# Antibody Fv replacements against necrosis-inducing secreted protein 1

Target, necrosis-inducing secreted protein 1 from Colletotrichum higginsianum: RIYGIAFPETVKAGDEVEAVITTENYIQAVQDIAIAFGIATEASAYPETLGNALGSFYLGPEESNTLENITETVTIPAGLAPGQYVVAAGLYSLYGASSSPTLSHYNVTVTVGNVTSETYVGSQR

Starting Fv, numbered sequentially along each chain: VH: QVQLQESGPGLVKPSETLSLTCTVSGFDLTFFSVHWVRQAPGKGLEWLGVIDYEDNPLYNTPFTSRLTISVDTSKNQFSLKLSSVTAADTAVYYCARRHKRYFNHWGQGTLVTVSS VL: EIVLTQSPDFQSVTPKEKVTITCRASQSVRGYPHWYQQKPDQSPKLLIKHSSTLASGIPSRFSGSGSGTDFTLTINSLEAEDAATYYCQQSYNNIVTFGQGTKLEIK

Here is the predicted structure of the unmutated complex.
């Protein structure tokens, strides 16, 4: 199942980056439907929103119950001022035999700076 | 820049263990996985397996009893061991990184010959 | 296991002709098949992702199509540099498989 996201610890405004969707083994089958990413300042990172859109991605059967982490390409808005931001994701999934609809929210703090780092930061489990 | 480079012995004797290393740079091994693929001379591509950063391997069915794939994040290295080799294991061995289920980065490959 | 069967295994081709290579899956793989080009003594190079999307830097003479179990790679107006072996690939069920390959040679 999906349990989080990961992003480069530092990102450069305007860069394309690989967003990581972190996965783990899970007893029940899960159908992951779609995930959307957003970015906001720390002051505007509300629990029920994602911030400015970075991208949205269908997952479906092809990207459900994966053993390997999933990657999606997003572009960091070119106009972001340097500083600390929250990257957030909203995930819609159907859990188990009953296909129980579930919304999940993940976030990481990233720094907008001069270079996109190789080192990643992951959301809490 | 994502880079992958295979290394290992060029020659291995039958019944011995083939050992290879894939040295990587330009991406975070904590979140990205590396696959092993081989190609016998004049033949097609054959997927061997993958390991994630939590040491959860998945091997292609014919190799489950002979194949071990491992990762050493402190050295930026993935390793492959194939036991009890025969001439049929002679191949070019590649490591490759995947994005959205296609392989977008490949190493240059290393030839391993199994011969007496 | 999902088996990918390519056709033909080999084709001798003339420059500027249209070439079509097929990949048939033993069960539905939706938009998964990806296509690779491999020239002698080189690593595979991604051509087509998700059945029909060109990879970055690939000439527009290459195209892909298909759905379900039947997929095609088309080269419109073959060039001499396109002499290579072509592979389809899928990983719908976490296990990766490749087609057996299709070798194109110039007449």
């Amino acid at each position: 199942r999906i349990y989080g996201i990961a992003f480069p610890e530092t990102v450069k405004a305007g860069d394309e980056v690989e967003a990581v969707i972190t996965t783990e083994n899970y007893i029940q089958a899960v159908q992951d439907i779609a995930i959307a990413f957003g970015i906001a300042t720390e002051a505007s990172a509300y629990p029920e929103t994602l911030g400015n859109a970075l991208g949205s991605f269908y997952l479906g059967p092809e990207e459900s119950n994966t053993l390997e982490n999933i990657t999606e390409t997003v572009t960091i808005p070119a106009g972001l001022a340097p500083g600390q931001y929250v990257v957030a994701a909203g995930l819609y999934s159907l859990y188990g035999a009953s296909s129980s609809p579930t919304l999940s929210h993940y976030n990481v703090t990233v720094t907008v700076g001069n270079v996109t780092s190789e080192t990643y930061v992951g959301s809490q489990r | 820049q994502v880079q992958l480079q295979e290394s290992g012995p060029g020659l291995v004797k039958p019944s011995e263990t083939l050992s290879l290393t894939c040295t990587v740079s330009g991406f975070d091994l904590t979140f990205f996985s590396v696959h092993w693929v081989r190609q016998a001379p004049g033949k097609g591509l054959e997927w061997l397996g993958v390991i994630d950063y939590e040491d959860n391997p998945l091997y292609n069915t014919p190799f489950t009893s002979r194949l071990t794939i491992s990762v050493d994040t402190s050295k930026n290295q993935f390793s492959l061991k194939l036991s009890s080799v025969t001439a049929a294991d002679t191949a070019v061995y590649y490591c490759a990184r995947r994005h959205k289920r296609y392989f977008n980065h490949w190493g240059q490959g290393t030839l391993v010959t199994v011969s007496s | 296991e999902i088996v990918l069967t390519q056709s033909p295994d080999f084709q001798s081709v003339t420059p500027k002709e249209k070439v079509t290579i097929t990949c048939r899956a033993s069960q539905s793989v939706r938009g998964y098949p990806h296509w690779y080009q491999q020239k002698p003594d080189q690593s595979p190079k991604l051509l087509i992702k998700h059945s029909s999307t060109l990879a970055s830097g690939i000439p527009s003479r290459f195209s892909g199509s298909g759905s379900g179990t039947d997929f095609t790679l088309t080269i419109n107006s073959l060039e001499a540099e396109d002499a290579a072996t072509y592979y389809c690939q899928q990983s719908y069920n976490n296990i990766v498989t490749f087609g057996q390959g299709t070798k194109l040679e110039i007449k």

All structures and binding effects here come from computation, not from measurement.

## Trial 1: heavy Phe31 to Asp, Lys100 to Arg, Arg101 to His

In the starting template, heavy Phe31 rests against target Ala6, Val20, Thr22 and Tyr120, while heavy Lys100 and Arg101 form salt bridges with target Glu72 and Glu63, respectively. The variant ranks far lower, and its placement is too uncertain to read contacts from. Putting a charged aspartate on a largely nonpolar patch is a plausible cause.

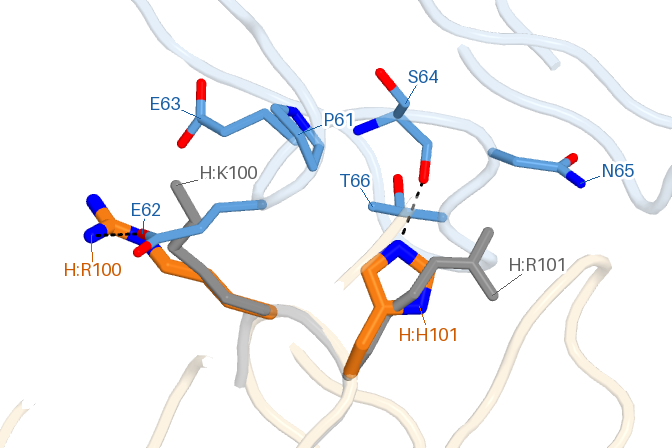
Heavy Lys100 to Arg and Arg101 to His near target Pro61 through Thr66, with the old binder overlaid on the new pose (old side chains gray, new orange, target blue). Only one of the repeated predictions is pictured each time, with dashes for its possible hydrogen bonds; the text goes by what most predictions agree on, which may be fewer bonds.

## Trial 2: heavy Phe31 to Tyr, Lys100 to Arg, Arg101 to Lys

The same patch and salt bridges are involved, with the ring and positive charges preserved. This variant ranks about level, so the template stays. Heavy Tyr31 adds a hydrogen bond to the target Gly122 backbone, heavy Arg100 bridges target Glu63 and Glu72, and heavy Lys101 touches target Thr66. Contacts lost elsewhere may offset these gains.

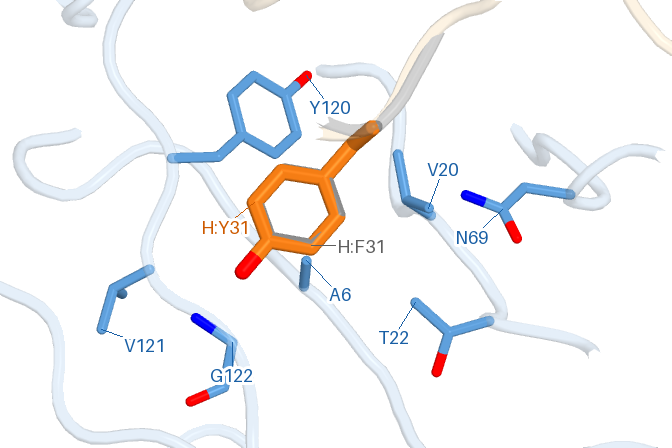
Heavy Phe31 to Tyr among target Ala6, Val20, Thr22, Tyr120 and Gly122.

## Trial 3: heavy Arg98 to Ile

Heavy Arg98, in CDR-H3, forms a salt bridge with target Glu68. Its replacement is predicted to be harmful. Isoleucine still touches the glutamate but cannot balance its charge, which probably explains the loss.

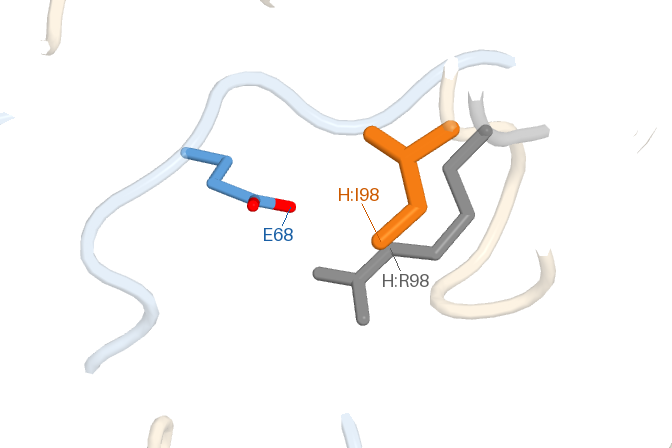
Heavy Arg98 to Ile beside target Glu68.

## Trial 4: heavy Asp52 to Tyr

Heavy Asp52, in CDR-H2, only grazes target Leu67. With tyrosine, the modelled interface improves, and this becomes the template. The ring lies against target loop residues Leu67 and Glu68, likely helping through added packing and the removal of a negative charge near an acidic surface.

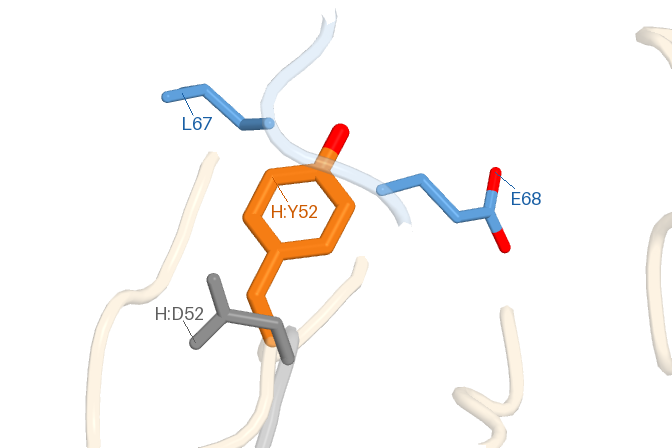
Heavy Asp52 to Tyr beside target Leu67 and Glu68.

## Trial 5: heavy Gly26 to Asn, Tyr52 to His, Arg98 to Asn

The heavy Gly26 backbone hydrogen-bonds to target Glu118, and heavy Tyr52 and Arg98 both meet target Glu68. Together, the replacements are computed to be strongly unfavorable. Heavy His52 gains hydrogen bonds to target Leu67 and Asn69, but heavy Asn26 hardly reaches Glu118, and heavy Asn98 offers Glu68 only a hydrogen bond. As in trial 3, the missing salt bridge may contribute.

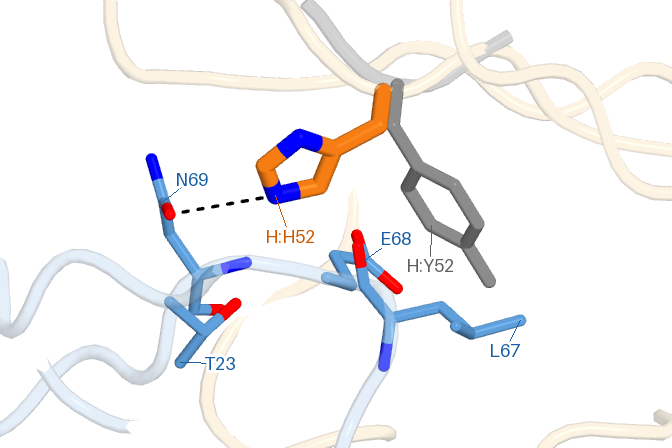
Heavy Tyr52 to His near target Thr23, Leu67, Glu68 and Asn69.

## Trial 6: heavy Leu29 to Val, Lys100 to Arg, Arg101 to Lys

Heavy Leu29 has no lasting target contact, heavy Lys100 pairs with target Glu72, and heavy Arg101 now touches target Glu62. The variant ranks higher, and all three replacements enter the template. Heavy Arg100 bridges target Glu63 and Glu72 and hydrogen-bonds to the target Tyr58 backbone. Heavy Lys101 leans on Glu63, while heavy Val29 stays out of contact. Arginine's broad charged group seems to suit this acidic site, but the same CDR-H3 pair brings no net gain in trial 2, so Val29 may matter indirectly.

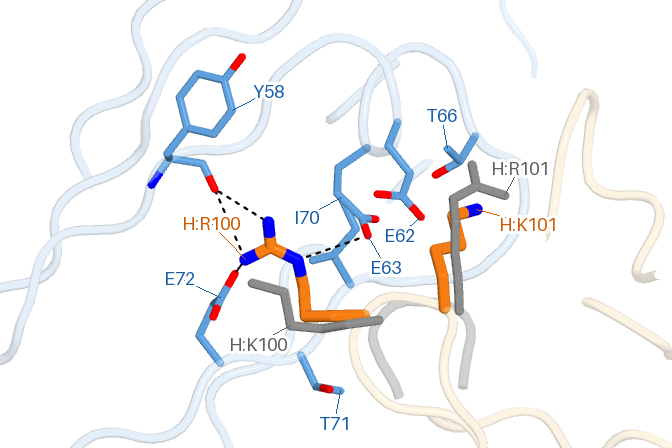
Heavy Lys100 to Arg and Arg101 to Lys near target Tyr58, Glu62, Glu63 and Glu72.

## Trial 7: light Ser91 to Gly

Light Ser91, in CDR-L3, makes no consistent contact with the target. The replacement is predicted to be harmless but no help, and is not kept. Glycine does not engage the target either, which may explain the indifference.

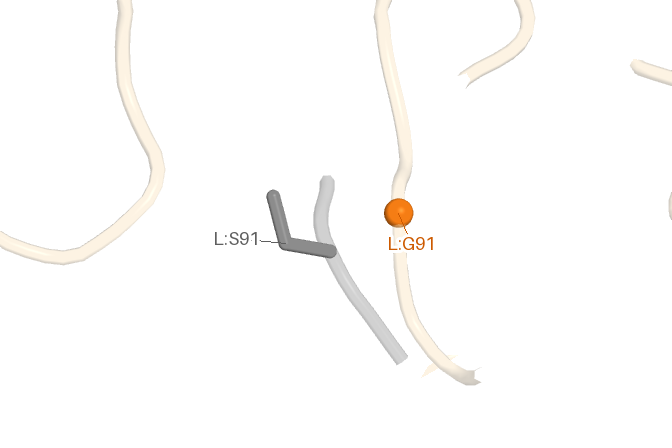
Light Ser91 to Gly, with no target residue near enough to draw.

## Trial 8: heavy Phe31 to Tyr, Ser33 to Ala, Asn104 to Leu

Heavy Phe31 covers the patch around target Val20, heavy Ser33 touches target Glu68, and heavy Asn104 has no stable target partner. The modelled interface improves slightly, giving a new template. Heavy Tyr31 retains the packing and hydrogen-bonds to the target Gly122 backbone, heavy Ala33 still meets Glu68, and heavy Leu104 remains unengaged. Heavy Tyr53 also gains contact with target Glu68 and Asn69. The added contacts may help, though no single replacement can be credited.

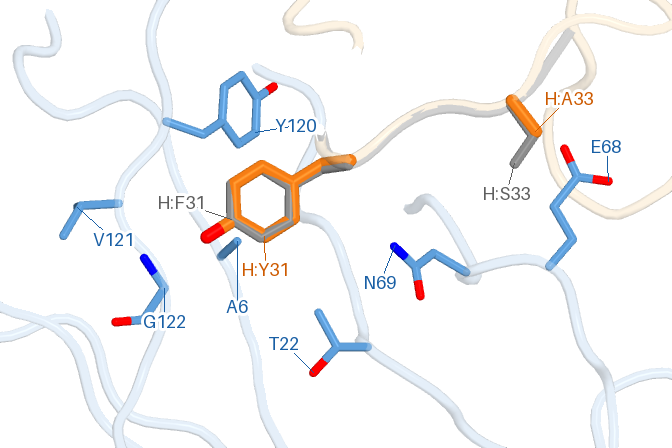
Heavy Phe31 to Tyr and Ser33 to Ala near target Glu68, Asn69, Tyr120 and Gly122.

## Trial 9: heavy Tyr31 to Phe and Arg98 to Thr, light Gly31 to Asn

Heavy Tyr31 bonds to target Gly122, heavy Arg98 pairs with target Glu68, and light Gly31 brushes target Glu62. This combination is computed to be unfavorable. Light Asn31 engages Glu62, but heavy Phe31 loses the Gly122 bond and heavy Thr98 trades the salt bridge for a hydrogen bond. A neutral side chain again seems a poor substitute for Arg98.

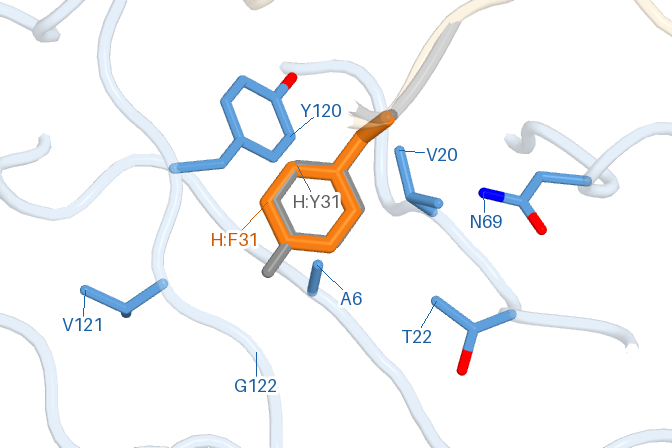
Heavy Tyr31 to Phe among target Ala6, Val20, Thr22, Tyr120 and Gly122.

## Trial 10: heavy His35 to Lys

Heavy His35 hydrogen-bonds to target Glu68. The lysine variant ranks lower. It forms a salt bridge with Glu68, yet heavy Ala33 loses touch with that residue and heavy Arg100 loses its bond to target Tyr58. The longer side chain may disturb a site whose charge heavy Arg98 already balances.

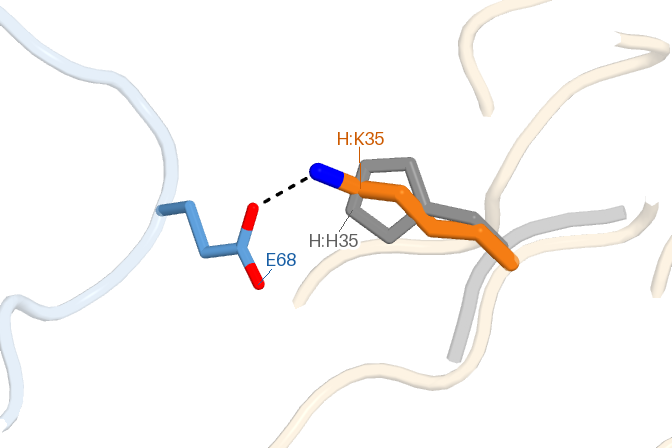
Heavy His35 to Lys beside target Glu68.

## Trial 11: heavy Tyr52 to Trp

Heavy Tyr52 lies against target Leu67 and Glu68. With tryptophan, the modelled interface deteriorates slightly. The larger ring touches only Leu67, and heavy Tyr53 exchanges its contacts with target Glu68 and Asn69 for a bond to the target Thr23 backbone, perhaps through crowding.

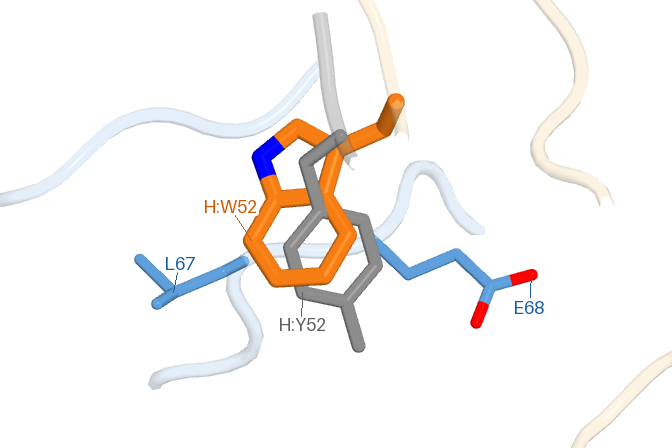
Heavy Tyr52 to Trp beside target Leu67 and Glu68.

## Trial 12: heavy Tyr52 to Arg and Arg100 to Lys, light Tyr32 to Arg

Heavy Tyr52 covers target Leu67 and Glu68, heavy Arg100 reaches target Tyr58, Glu63 and Glu72, and light Tyr32 skims target Glu62. The set is computed to be roughly neutral, and the template stands. Heavy Arg52 keeps the packing and adds hydrogen bonds to target Asn25 and Leu67. Heavy Lys100 retains the salt bridges without the Tyr58 bond, and light Arg32 stays peripheral. Preserved packing and charge pairing probably explain the tie.

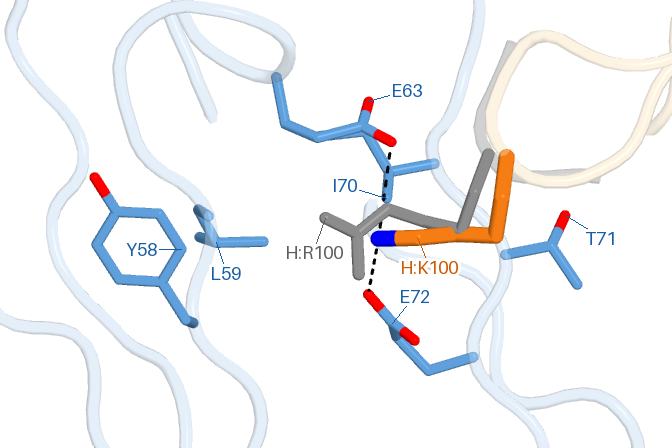
Heavy Arg100 to Lys near target Tyr58, Glu63 and Glu72.

## Trial 13: heavy Gly26 to Asn, Phe27 to His, Phe32 to Trp

The backbones of heavy Gly26 and Phe27 bond to target Glu118, and heavy Phe32 nestles among target Glu18, Val20, Thr71 and Tyr120. These replacements are predicted to be very harmful. Heavy Asn26 keeps its backbone bond and heavy His27 switches to target Glu18, but heavy Trp32 is left just brushing Glu18. Tryptophan may be too bulky for this site, although its effect is not isolated.

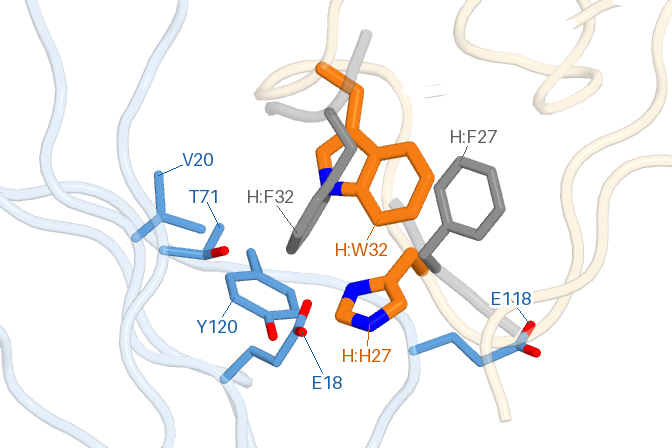
Heavy Phe27 to His and Phe32 to Trp near target Glu18, Val20, Thr71, Glu118 and Tyr120.

## Trial 14: heavy Asp28 to Trp, Tyr52 to Asp, Arg97 to Tyr

Heavy Asp28 bonds to the target Tyr120 backbone, heavy Tyr52 contacts target Leu67 and Glu68, and heavy Arg97 forms a salt bridge with target Glu18. The variant ranks far lower, with no reliable placement on the target. Undoing trial 4 while removing side chains that make specific polar contacts is the likely cost.

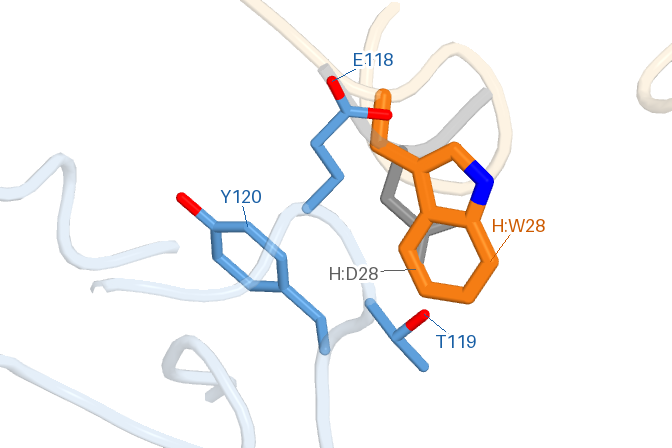
Heavy Asp28 to Trp near target Glu118, Thr119 and Tyr120.

## Trial 15: heavy Tyr52 to Asn and Tyr53 to Arg, light Asn94 to Gln

Heavy Tyr52 and Tyr53 line target Leu67 through Asn69, and light Asn94 touches Leu67. The modelled interface fares about the same, leaving the template unchanged. Heavy Asn52 keeps the packing and bonds to the target Glu68 backbone, heavy Arg53 hydrogen-bonds to target Tyr3, Thr23 and Asn69, and light Gln94 loses contact. Gains and losses appear to cancel.

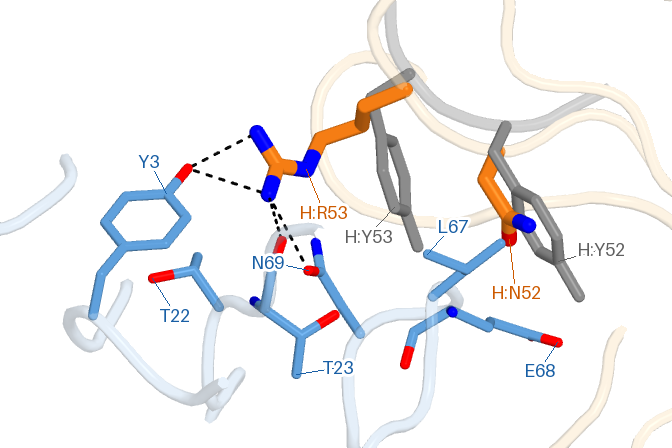
Heavy Tyr52 to Asn and Tyr53 to Arg near target Tyr3, Thr23, Leu67, Glu68 and Asn69.

## What the predictions favor

The best design is the template from trial 8, which ranks far higher than the start. It carries heavy Val29, Tyr31, Ala33, Tyr52, Arg100, Lys101 and Leu104, with the light chain unchanged.

Final Fv: VH: QVQLQESGPGLVKPSETLSLTCTVSGFDVTYFAVHWVRQAPGKGLEWLGVIYYEDNPLYNTPFTSRLTISVDTSKNQFSLKLSSVTAADTAVYYCARRHRKYFLHWGQGTLVTVSS VL: EIVLTQSPDFQSVTPKEKVTITCRASQSVRGYPHWYQQKPDQSPKLLIKHSSTLASGIPSRFSGSGSGTDFTLTINSLEAEDAATYYCQQSYNNIVTFGQGTKLEIK

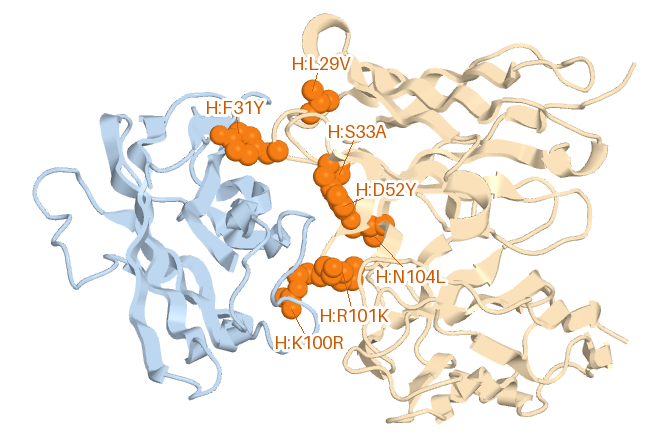
The final complex, with the target pale blue, the binder pale orange and side chains that differ from the start as orange spheres.

The heavy chain carries most of the modelled interface. The predictions favor positive CDR-H3 side chains facing the target's glutamates: heavy Arg97 at Glu18, Arg98 at Glu68, and Arg100, or perhaps lysine, at Glu63 and Glu72. They also favor tyrosine or phenylalanine at heavy 31 and phenylalanine at heavy 32, over target Val20 and Tyr120. Heavy 52 does best when it packs against both target Leu67 and Glu68, as tyrosine does; arginine and asparagine are tolerated there alongside other replacements.

The predictions disfavor neutralizing heavy Arg98, lysine at heavy 35, and aspartate or, mildly, tryptophan at heavy 52. Aspartate at heavy 31 and tryptophan at heavy 28 or 32 look risky, though they appear only in combinations.